How does a small helical protein grip a surface that is partly greasy and partly polar? The target here, a metal-binding protein from Alphaproteobacteria, poses that problem. On one side of the site, a helix displays methionine, leucine and tyrosine; on the other, loops offer cysteines, hydroxyl groups, an aspartate and another methionine. A binder has to cover the nonpolar parts without leaving buried polar groups unpaired.

Target sequence: MMSKRTTFLAGALALLSTTAMAAETVEMFSTSGCGCCIGWMKHLEEAGFEVSNENLAMADLYAKKTGAGLKPGQTSCHTGFVGGYVVEGHVPAAEVKRLLTEKPNAIGLAVPDMPAGSPGMGTSDEPYEVLLVARDGTSTVFARYPK

Starting binder, a 94-residue minibinder: GKKKKEKELAEKIVQEAVKQLRRAKNPAEAKKVQKKFVKIFKKYKKNKADAIFVEMKKQLEKEAKKIKGEDPFVAFQLEQLFFLLEEQKKEAAQ

Backbone model:
């Protein structure tokens, strides 16, 4: 008589144990052969993001950057998109998480160029900034590195 | 012919840009080189048919792709120069 009641409990617990939160997906666009872009992808994956990568011709990558509202002084070798924001260049995963938590009224974040010590660029004590890019194309400092 | 001379000139200018970017020791020096070559490209766009300007952009893309495995810093600087030239084309089309 005990077997029928134990069957119901096992079924209910199995359904509740599968609510894994979906990882945020970053869509990354780059030109082919970008080794530092792959290093950045791995950095984000280690922090819990999923990253997709699409290679574009240079003109198409430029169109992605200008279409997002980025100015020439705000660009890097690759362009990411996550949660409705642009994430341009070697942005530390902690700042991407902070962006998605705070949800500022902005187009996104940028780390211009490829600063030494930024994620995917090896280690360095050289300072760099993560910029918050406003909808009008101006920028302010979101974070400073190294910490 | 004229088209051959335009291609040879574009290649010479881009090869000089590659040479000077290889000598740049930091991002500030590379930025000065980029500004110099933007001015050179503007001169040809302003005074010449678009053919030389288009060929310079093709050569920049070719050289950036070729160098990327050897020297990713120089490859990035050539890509940035390409983007600056695209911005200049947009401004001139007003």
């Amino acid at each position: 008589m005990m077997s029928k009641r134990t069957t119901f409990l096992a079924g209910a617990l199995a359904l509740l144990s599968t609510t894994a939160m979906a990882a945020e997906t970053v869509e990354m666009f780059s030109t082919s052969g970008c080794g530092c872009c792959i290093g950045w992808m791995k950095h984000l994956e280690e922090a819990g993001f999923e990253v997709s990568n699409e290679n574009l011709a240079m003109a198409d990558l430029y169109a992605k950057k200008t279409g997002a509202g980025l100015k020439p002084g705000q660009t890097s070798c690759h362009t990411g998109f996550v949660g409705g924001y642009v994430v341009e260049g070697h942005v530390p995963a902690a700042e991407v998480k902070r962006l998605l938590t705070e949800k500022p009224n902005a187009i996104g974040l940028a780390v211009p160029d490829m600063p030494a010590g930024s994620p995917g660029m090896g280690t360095s004590d050289e300072p760099y900034e993560v910029l918050l890019v406003a909808r009008d194309g101006t920028s302010t400092v979101f974070a400073r590195y190294p910490k | 012919g004229k088209k051959k001379k335009e291609k040879e000139l574009a290649e010479k200018i881009v090869q000089e840009a590659v040479k000077q970017l290889r000598r740049a020791k930091n991002p500030a020096e590379a930025k000065k080189v980029q500004k110099k070559f933007v001015k050179i490209f503007k001169k040809y766009k302003k005074n010449k048919a678009d053919a030389i300007f288009v060929e310079m952009k093709k050569q920049l893309e070719k050289e950036a792709k070729k160098i990327k495995g050897e020297d990713p810093f120089v490859a990035f600087q050539l890509e940035q120069l390409f983007f600056l030239l695209e911005e200049q084309k947009k401004e001139a089309a007003q």

All structures and outcomes here are computational predictions, and none comes from a binding assay. Every mutation is in the binder, and each design is compared with the parent sequence, meaning the best one found up to that point.

Would the E87M design be expected to bind the target less well than the starting sequence?

Result: No, comparable binding is predicted. On the binder's fourth helix, E87 hydrogen-bonds to target Y62 and rests against target P72. Methionine keeps only the proline contact, so the hydrogen bond appears dispensable. The starting sequence remains the parent.

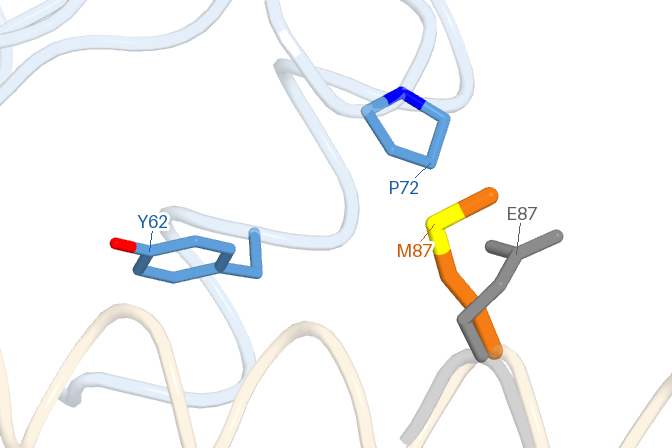
E87M beside target Y62 and P72, with the old side chain in gray, the new one in orange and target residues in blue. Only one of the repeated predictions is pictured each time, with dashes for its possible hydrogen bonds; the discussion ignores those that don't recur across predictions.

With F73H/E79D/F82L, does the modelled binder become less sticky toward the target?

Result: Yes, it is predicted to be less sticky, and the mutations are dropped. All three lie on helix 4, where F73 grazes target M114, E79 hydrogen-bonds to target T31, and both E79 and F82 lean on target M58. The design has no reliable docked position. Shrinking both neighbors of M58 may be costly, but no single mutation can be blamed.

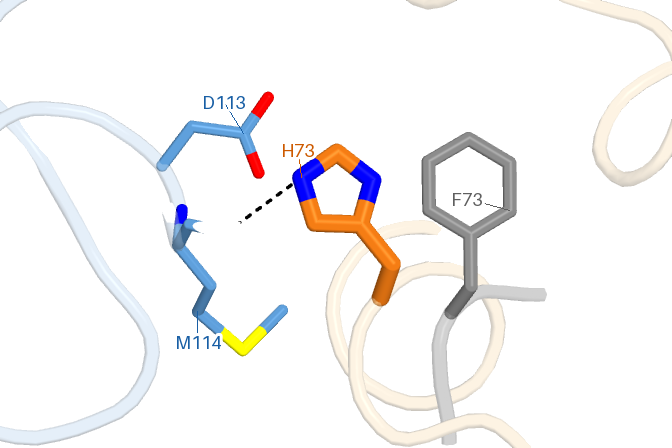
F73H with target D113 and M114.

True or false: E79A would outperform the parent sequence in predicted binding to the target.

Result: False, it is expected to underperform, so the parent stands. Alanine can neither hydrogen-bond like glutamate at target T31 nor offer much surface to target M58, and the binder's placement becomes uncertain. Position 79 seems to need a longer side chain, perhaps a polar one.

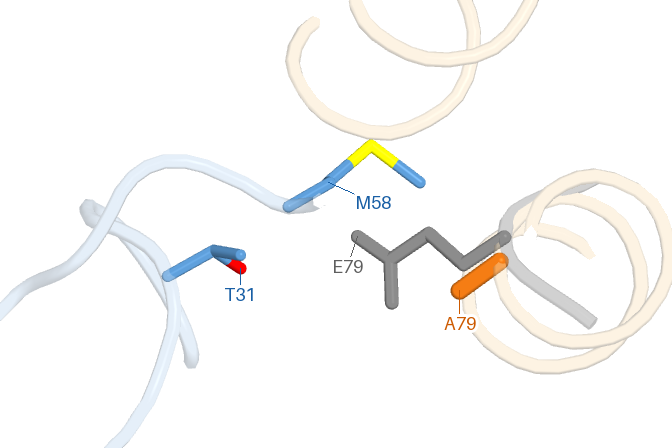
E79A with target T31 and M58.

Is predicted binding to the target preserved, improved or reduced following P27K?

Result: Improved, by prediction, and this design becomes the parent. P27, on the binder's second helix, has no lasting contact with the target. Lysine reaches target D113, lying against it and forming a salt bridge. Pairing a long, positive side chain with that acid plausibly explains the gain.

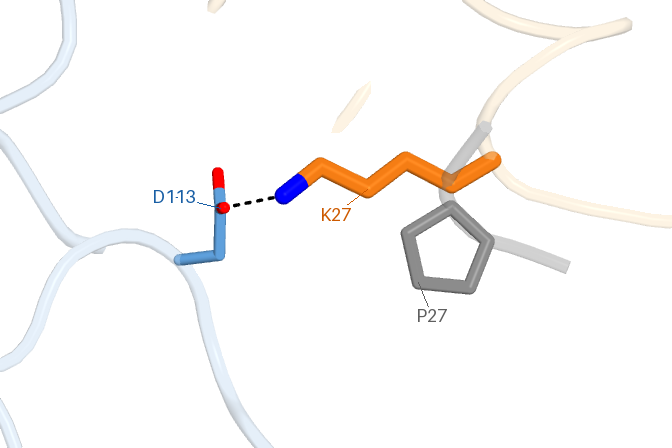
P27K with target D113.

Is E61L expected to be better, worse or the same as the parent sequence for binding the target?

Result: Far worse in the prediction, so it is discarded. E61, on binder helix 3, sits against target M58 and hydrogen-bonds to its backbone. With leucine, no trustworthy complex emerges. M58 lies at the start of a helix, where backbone NH groups often need a partner, and a carboxylate can probably serve where a hydrocarbon cannot.

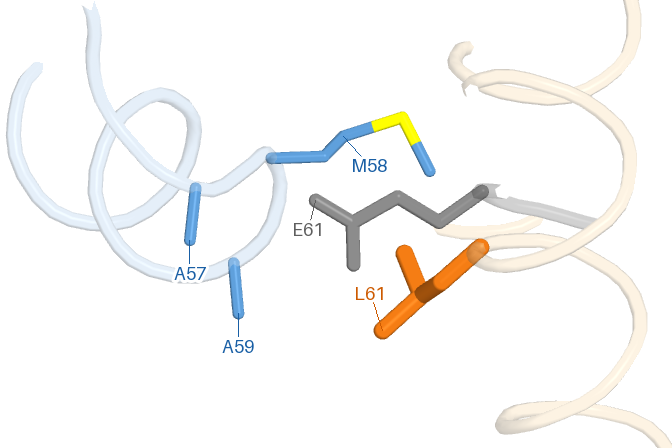
E61L with target A57, M58 and A59.

What is your verdict on E87I: a help, a hindrance or neither?

Result: Neither, as modelled, and the parent is kept. In this parent, E87 simply rests on target P72, as does isoleucine. Elsewhere, binder Q80 gains a hydrogen bond to target Y62, while binder K68 loses one to the backbone of target S32. Position 87 again looks tolerant.

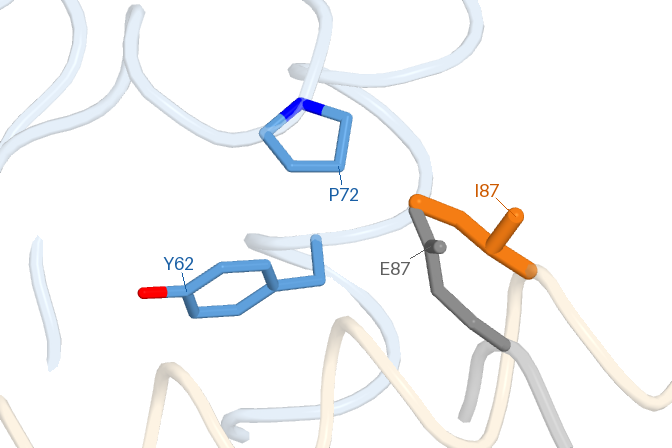
E87I with target Y62 and P72.

Would K65E/F76E/E86Q be expected to bind less well than the parent sequence?

Result: Yes, much weaker binding is predicted, and none of the three is kept. Binder K65, on helix 3, only brushes target S32. On helix 4, E86 lies on target Y62, and F76 nestles among target S76, C77, D113 and M114. The design cannot be placed with confidence. Swapping that ring for a negative charge beside D113 is the likeliest cause, though it is not tested alone.

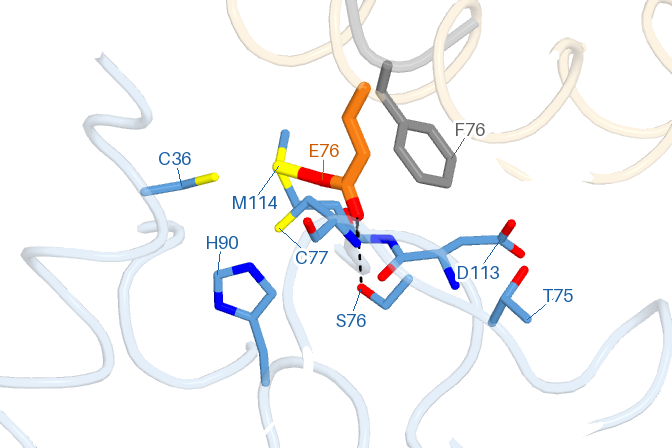
F76E with target S76, C77, D113, M114 and their neighbors.

Does E79Q make the modelled binder less sticky toward the target?

Result: No, it is predicted to become stickier, and this is the new parent. Glutamine keeps the contact with target M58 but trades the hydrogen bond to target T31 for one to the backbone of target C77. Binder F83 also reaches target L61, while binder K68 loses its bond to T31. A neutral amide may suit this spot because it keeps the reach that alanine and aspartate lack, with no charge to bury.

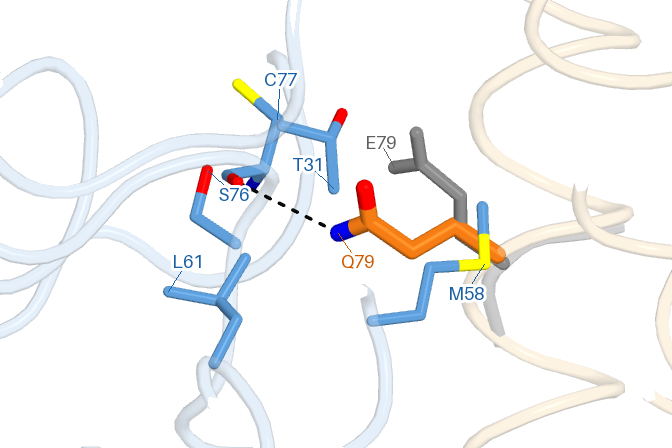
E79Q with target T31, M58, L61, S76 and C77.

True or false: F83G would outperform the parent sequence.

Result: False, it is computed to underperform, and F83 stays. This helix 4 ring spreads across target M58, L61, Y62 and K65, whereas glycine scarcely reaches Y62. Binder F82 picks up a contact with Y62, apparently too little to replace the lost packing. Glycine may also loosen the helix.

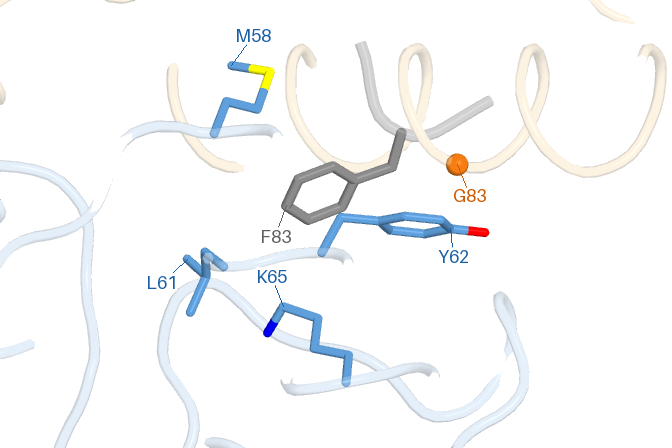
F83G with target M58, L61, Y62 and K65.

Is computed binding preserved, improved or reduced following M56V?

Result: Improved, according to the prediction, so V56 joins the parent. Neither residue at this helix 3 position touches the target consistently. Binder K68 regains its hydrogen bond to target T31, and binder Q79 shifts its backbone partner from target C77 to S76. The effect seems indirect, and the contacts do not really explain it.

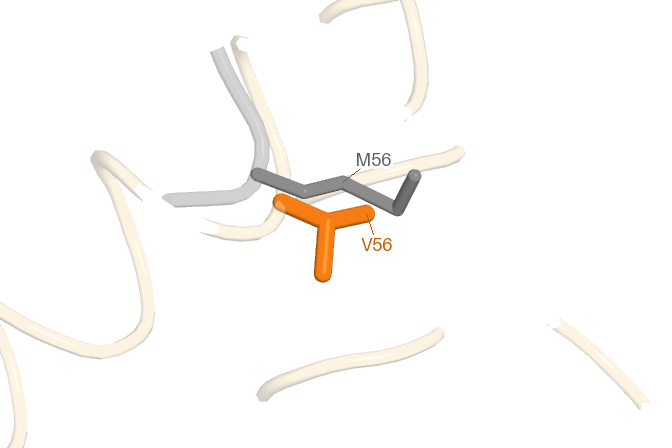
M56V, with no target residue close enough to be drawn.

Is R23K/K68A/Q80M better, worse or the same as the parent sequence?

Result: It is predicted to be worse, so the parent is unchanged. Position 23, on helix 1, has no regular target contact either way. K68, on helix 3, hydrogen-bonds to target T31 and the S32 backbone and lies along G33 and C34; alanine just skims G33. On helix 4, Q80 hydrogen-bonds to target T75, while methionine only grazes target S76. Either loss of grip on the loops could be responsible.

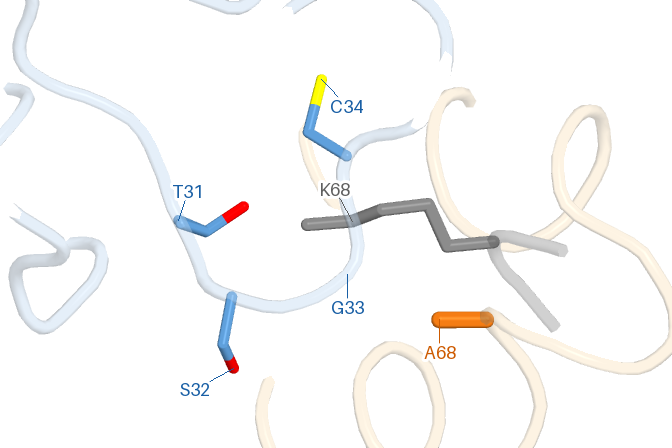
K68A with target T31, S32, G33 and C34.

And your verdict on P72M: a help, a hindrance or neither?

Result: A predicted hindrance, and it is set aside. Binder P72, on helix 4, hardly meets target M114. Methionine makes a new contact with target C34, but binder K68 loses its hydrogen bond to target T31, and binder Q79 switches back to the target's C77 backbone. An added contact need not pay if it disturbs its neighbors, which may be happening here.

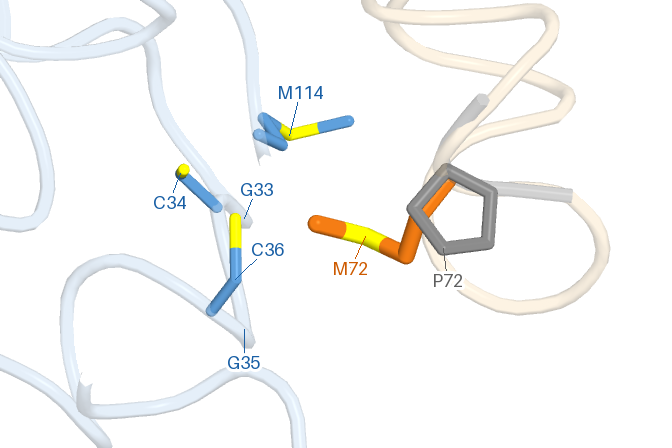
P72M with target G33, C34, G35, C36 and M114.

Would K68W/F73M/L84A be expected to bind less well than the parent sequence?

Result: No, better binding is predicted, and all three enter the parent. Tryptophan gives up lysine's hydrogen bonds but covers target G33, C34, C77 and M114. M73 settles against M114, which phenylalanine only brushed. Position 84, on helix 4, has no persistent contact before or after, and binder Q79 loses its bond to the target's S76 backbone. Broader nonpolar cover of the sulfur-rich loops probably drives the gain, though the credit cannot be divided.

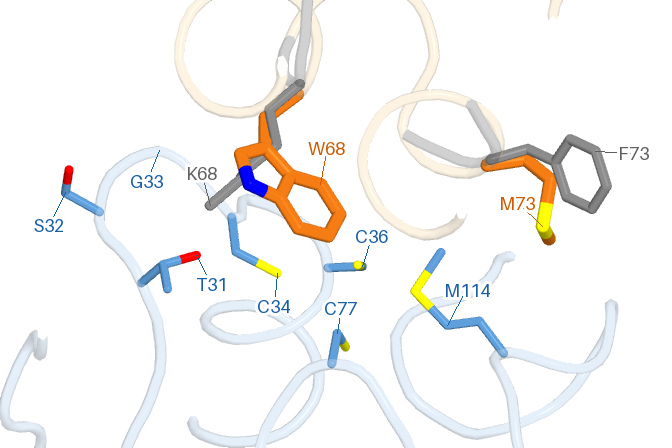
K68W and F73M with target G33, C34, C77, M114 and nearby residues.

With M73E/Q80H/E87V, does the modelled binder become less sticky?

Result: Yes, less sticky by prediction, and the parent is retained. Position 73 loses most of its contact with target M114, and histidine barely reaches target T75, glutamine's hydrogen-bond partner. V87 still leans on target Y62, without glutamate's hydrogen bond. New hydrogen bonds from binder W68 and Q79 to the target's loops do not make up the difference. Given the earlier tolerance at 87, suspicion falls on 73 and 80.

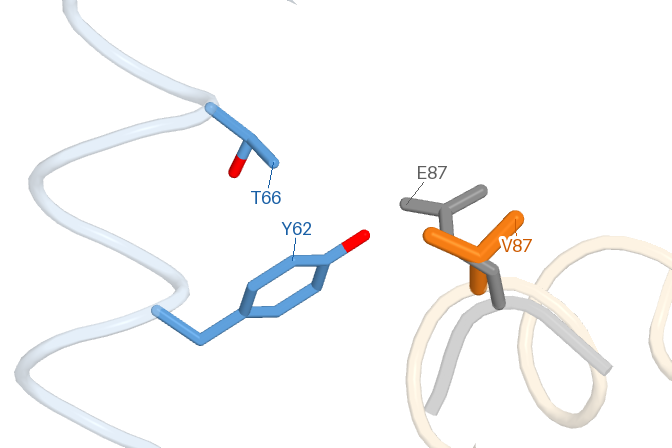
E87V with target Y62 and T66.

True or false: E61R/W68Y/Q80L would outperform the parent sequence.

Result: False, it is expected to fall far short, and it is not carried forward. No dependable binding arrangement is found. The design removes the carboxylate at the backbone of target M58, shrinks the ring over target G33, C34, C77 and M114, and takes away the hydrogen-bond partner of target T75. The earlier E61L result points toward position 61, but all three may contribute.

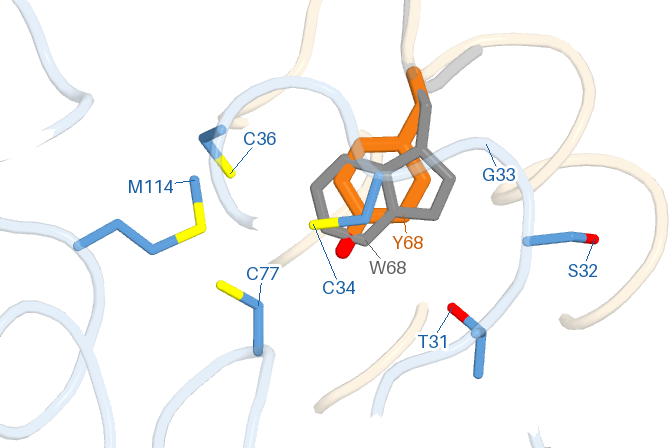
W68Y with target G33, C34, C77, M114 and surrounding residues.

Is predicted binding preserved, improved or reduced following F76H?

Result: Preserved, as modelled, so the parent keeps F76. Histidine contacts the same target residues, S76, C77, D113 and M114, and both it and binder Q80 gain hydrogen bonds to D113. A flat ring seems to be what counts here, and the new bonds may only repay the cost of shedding water.

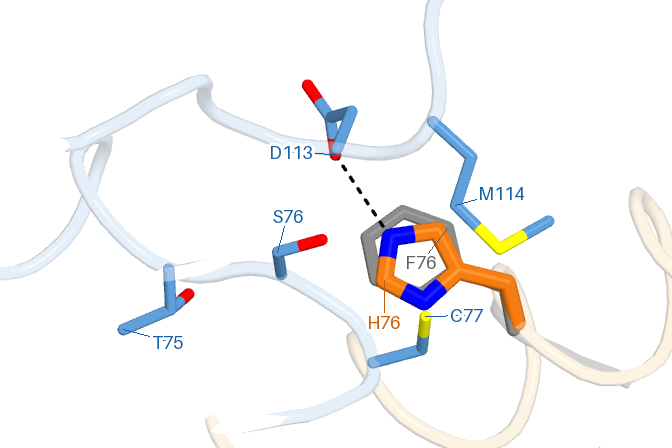
F76H with target T75, S76, C77, D113 and M114.

Is W68A/F76H/E87A better, worse or the same as the parent sequence?

Result: Worse, in the prediction, and the parent stays. H76 again keeps the ring's contacts and bonds to target D113, while A87 hydrogen-bonds to target Y62 through its own backbone. A68, however, only skims target G33, abandoning C34, C77 and M114. Because F76H alone is neutral and position 87 accepts other substitutions, losing the tryptophan is the probable cause.

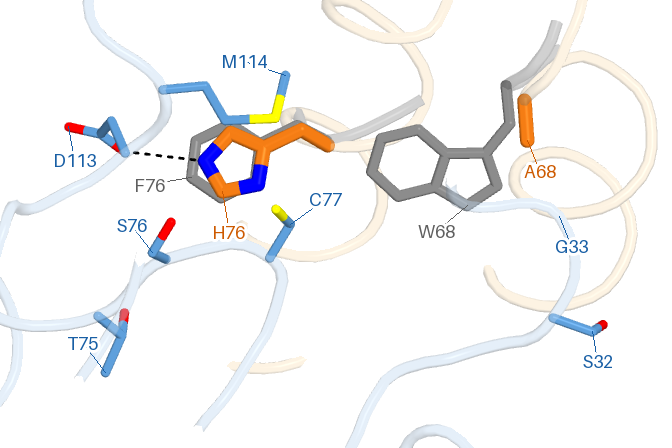
F76H and W68A with target G33, S76, C77, D113, M114 and adjacent residues.

The best design overall therefore carries P27K/M56V/K68W/F73M/E79Q/L84A. It is predicted to bind far better than the starting sequence, with a confidently modelled interface.

Final sequence: GKKKKEKELAEKIVQEAVKQLRRAKNKAEAKKVQKKFVKIFKKYKKNKADAIFVEVKKQLEKEAKKIWGEDPMVAFQLQQLFFALEEQKKEAAQ

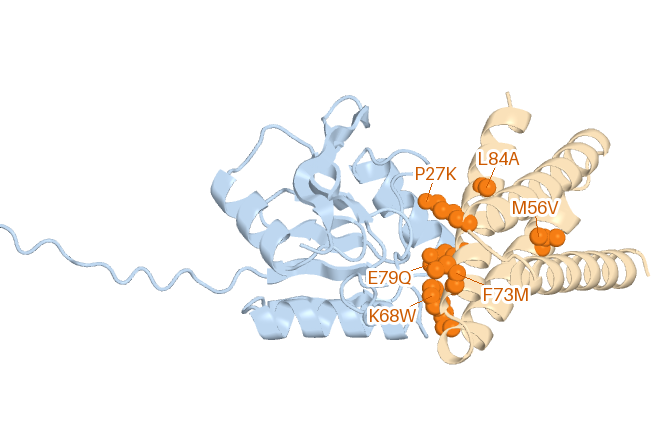
The whole final complex, with the target in pale blue, the binder in pale orange and the side chains that differ from the start as orange spheres.

What, then, does this target want? Along its helix, the predictions favor a glutamate at binder position 61 to meet the backbone of target M58, with bulky nonpolar cover from binder F82 and F83 over M58 and its neighbors. Over the loops, they favor a large aromatic at binder 68 and methionine at 73, which arrive together, plus a ring at 76, either phenylalanine or histidine. They also favor lysine at binder 27 to pair with target D113, glutamine at 79 between target M58 and C77, and, less certainly, glutamine at 80 for target T75. Valine at binder 56 appears to help indirectly, and position 87 is forgiving.

The predictions argue against losing the acid at binder 61, cutting 68, 79 or 83 down to a tiny residue, or replacing the proline at 72 with methionine. Acids at binder 73 and 76, near target M114 and D113, also look unfavorable, although they appear only alongside other mutations.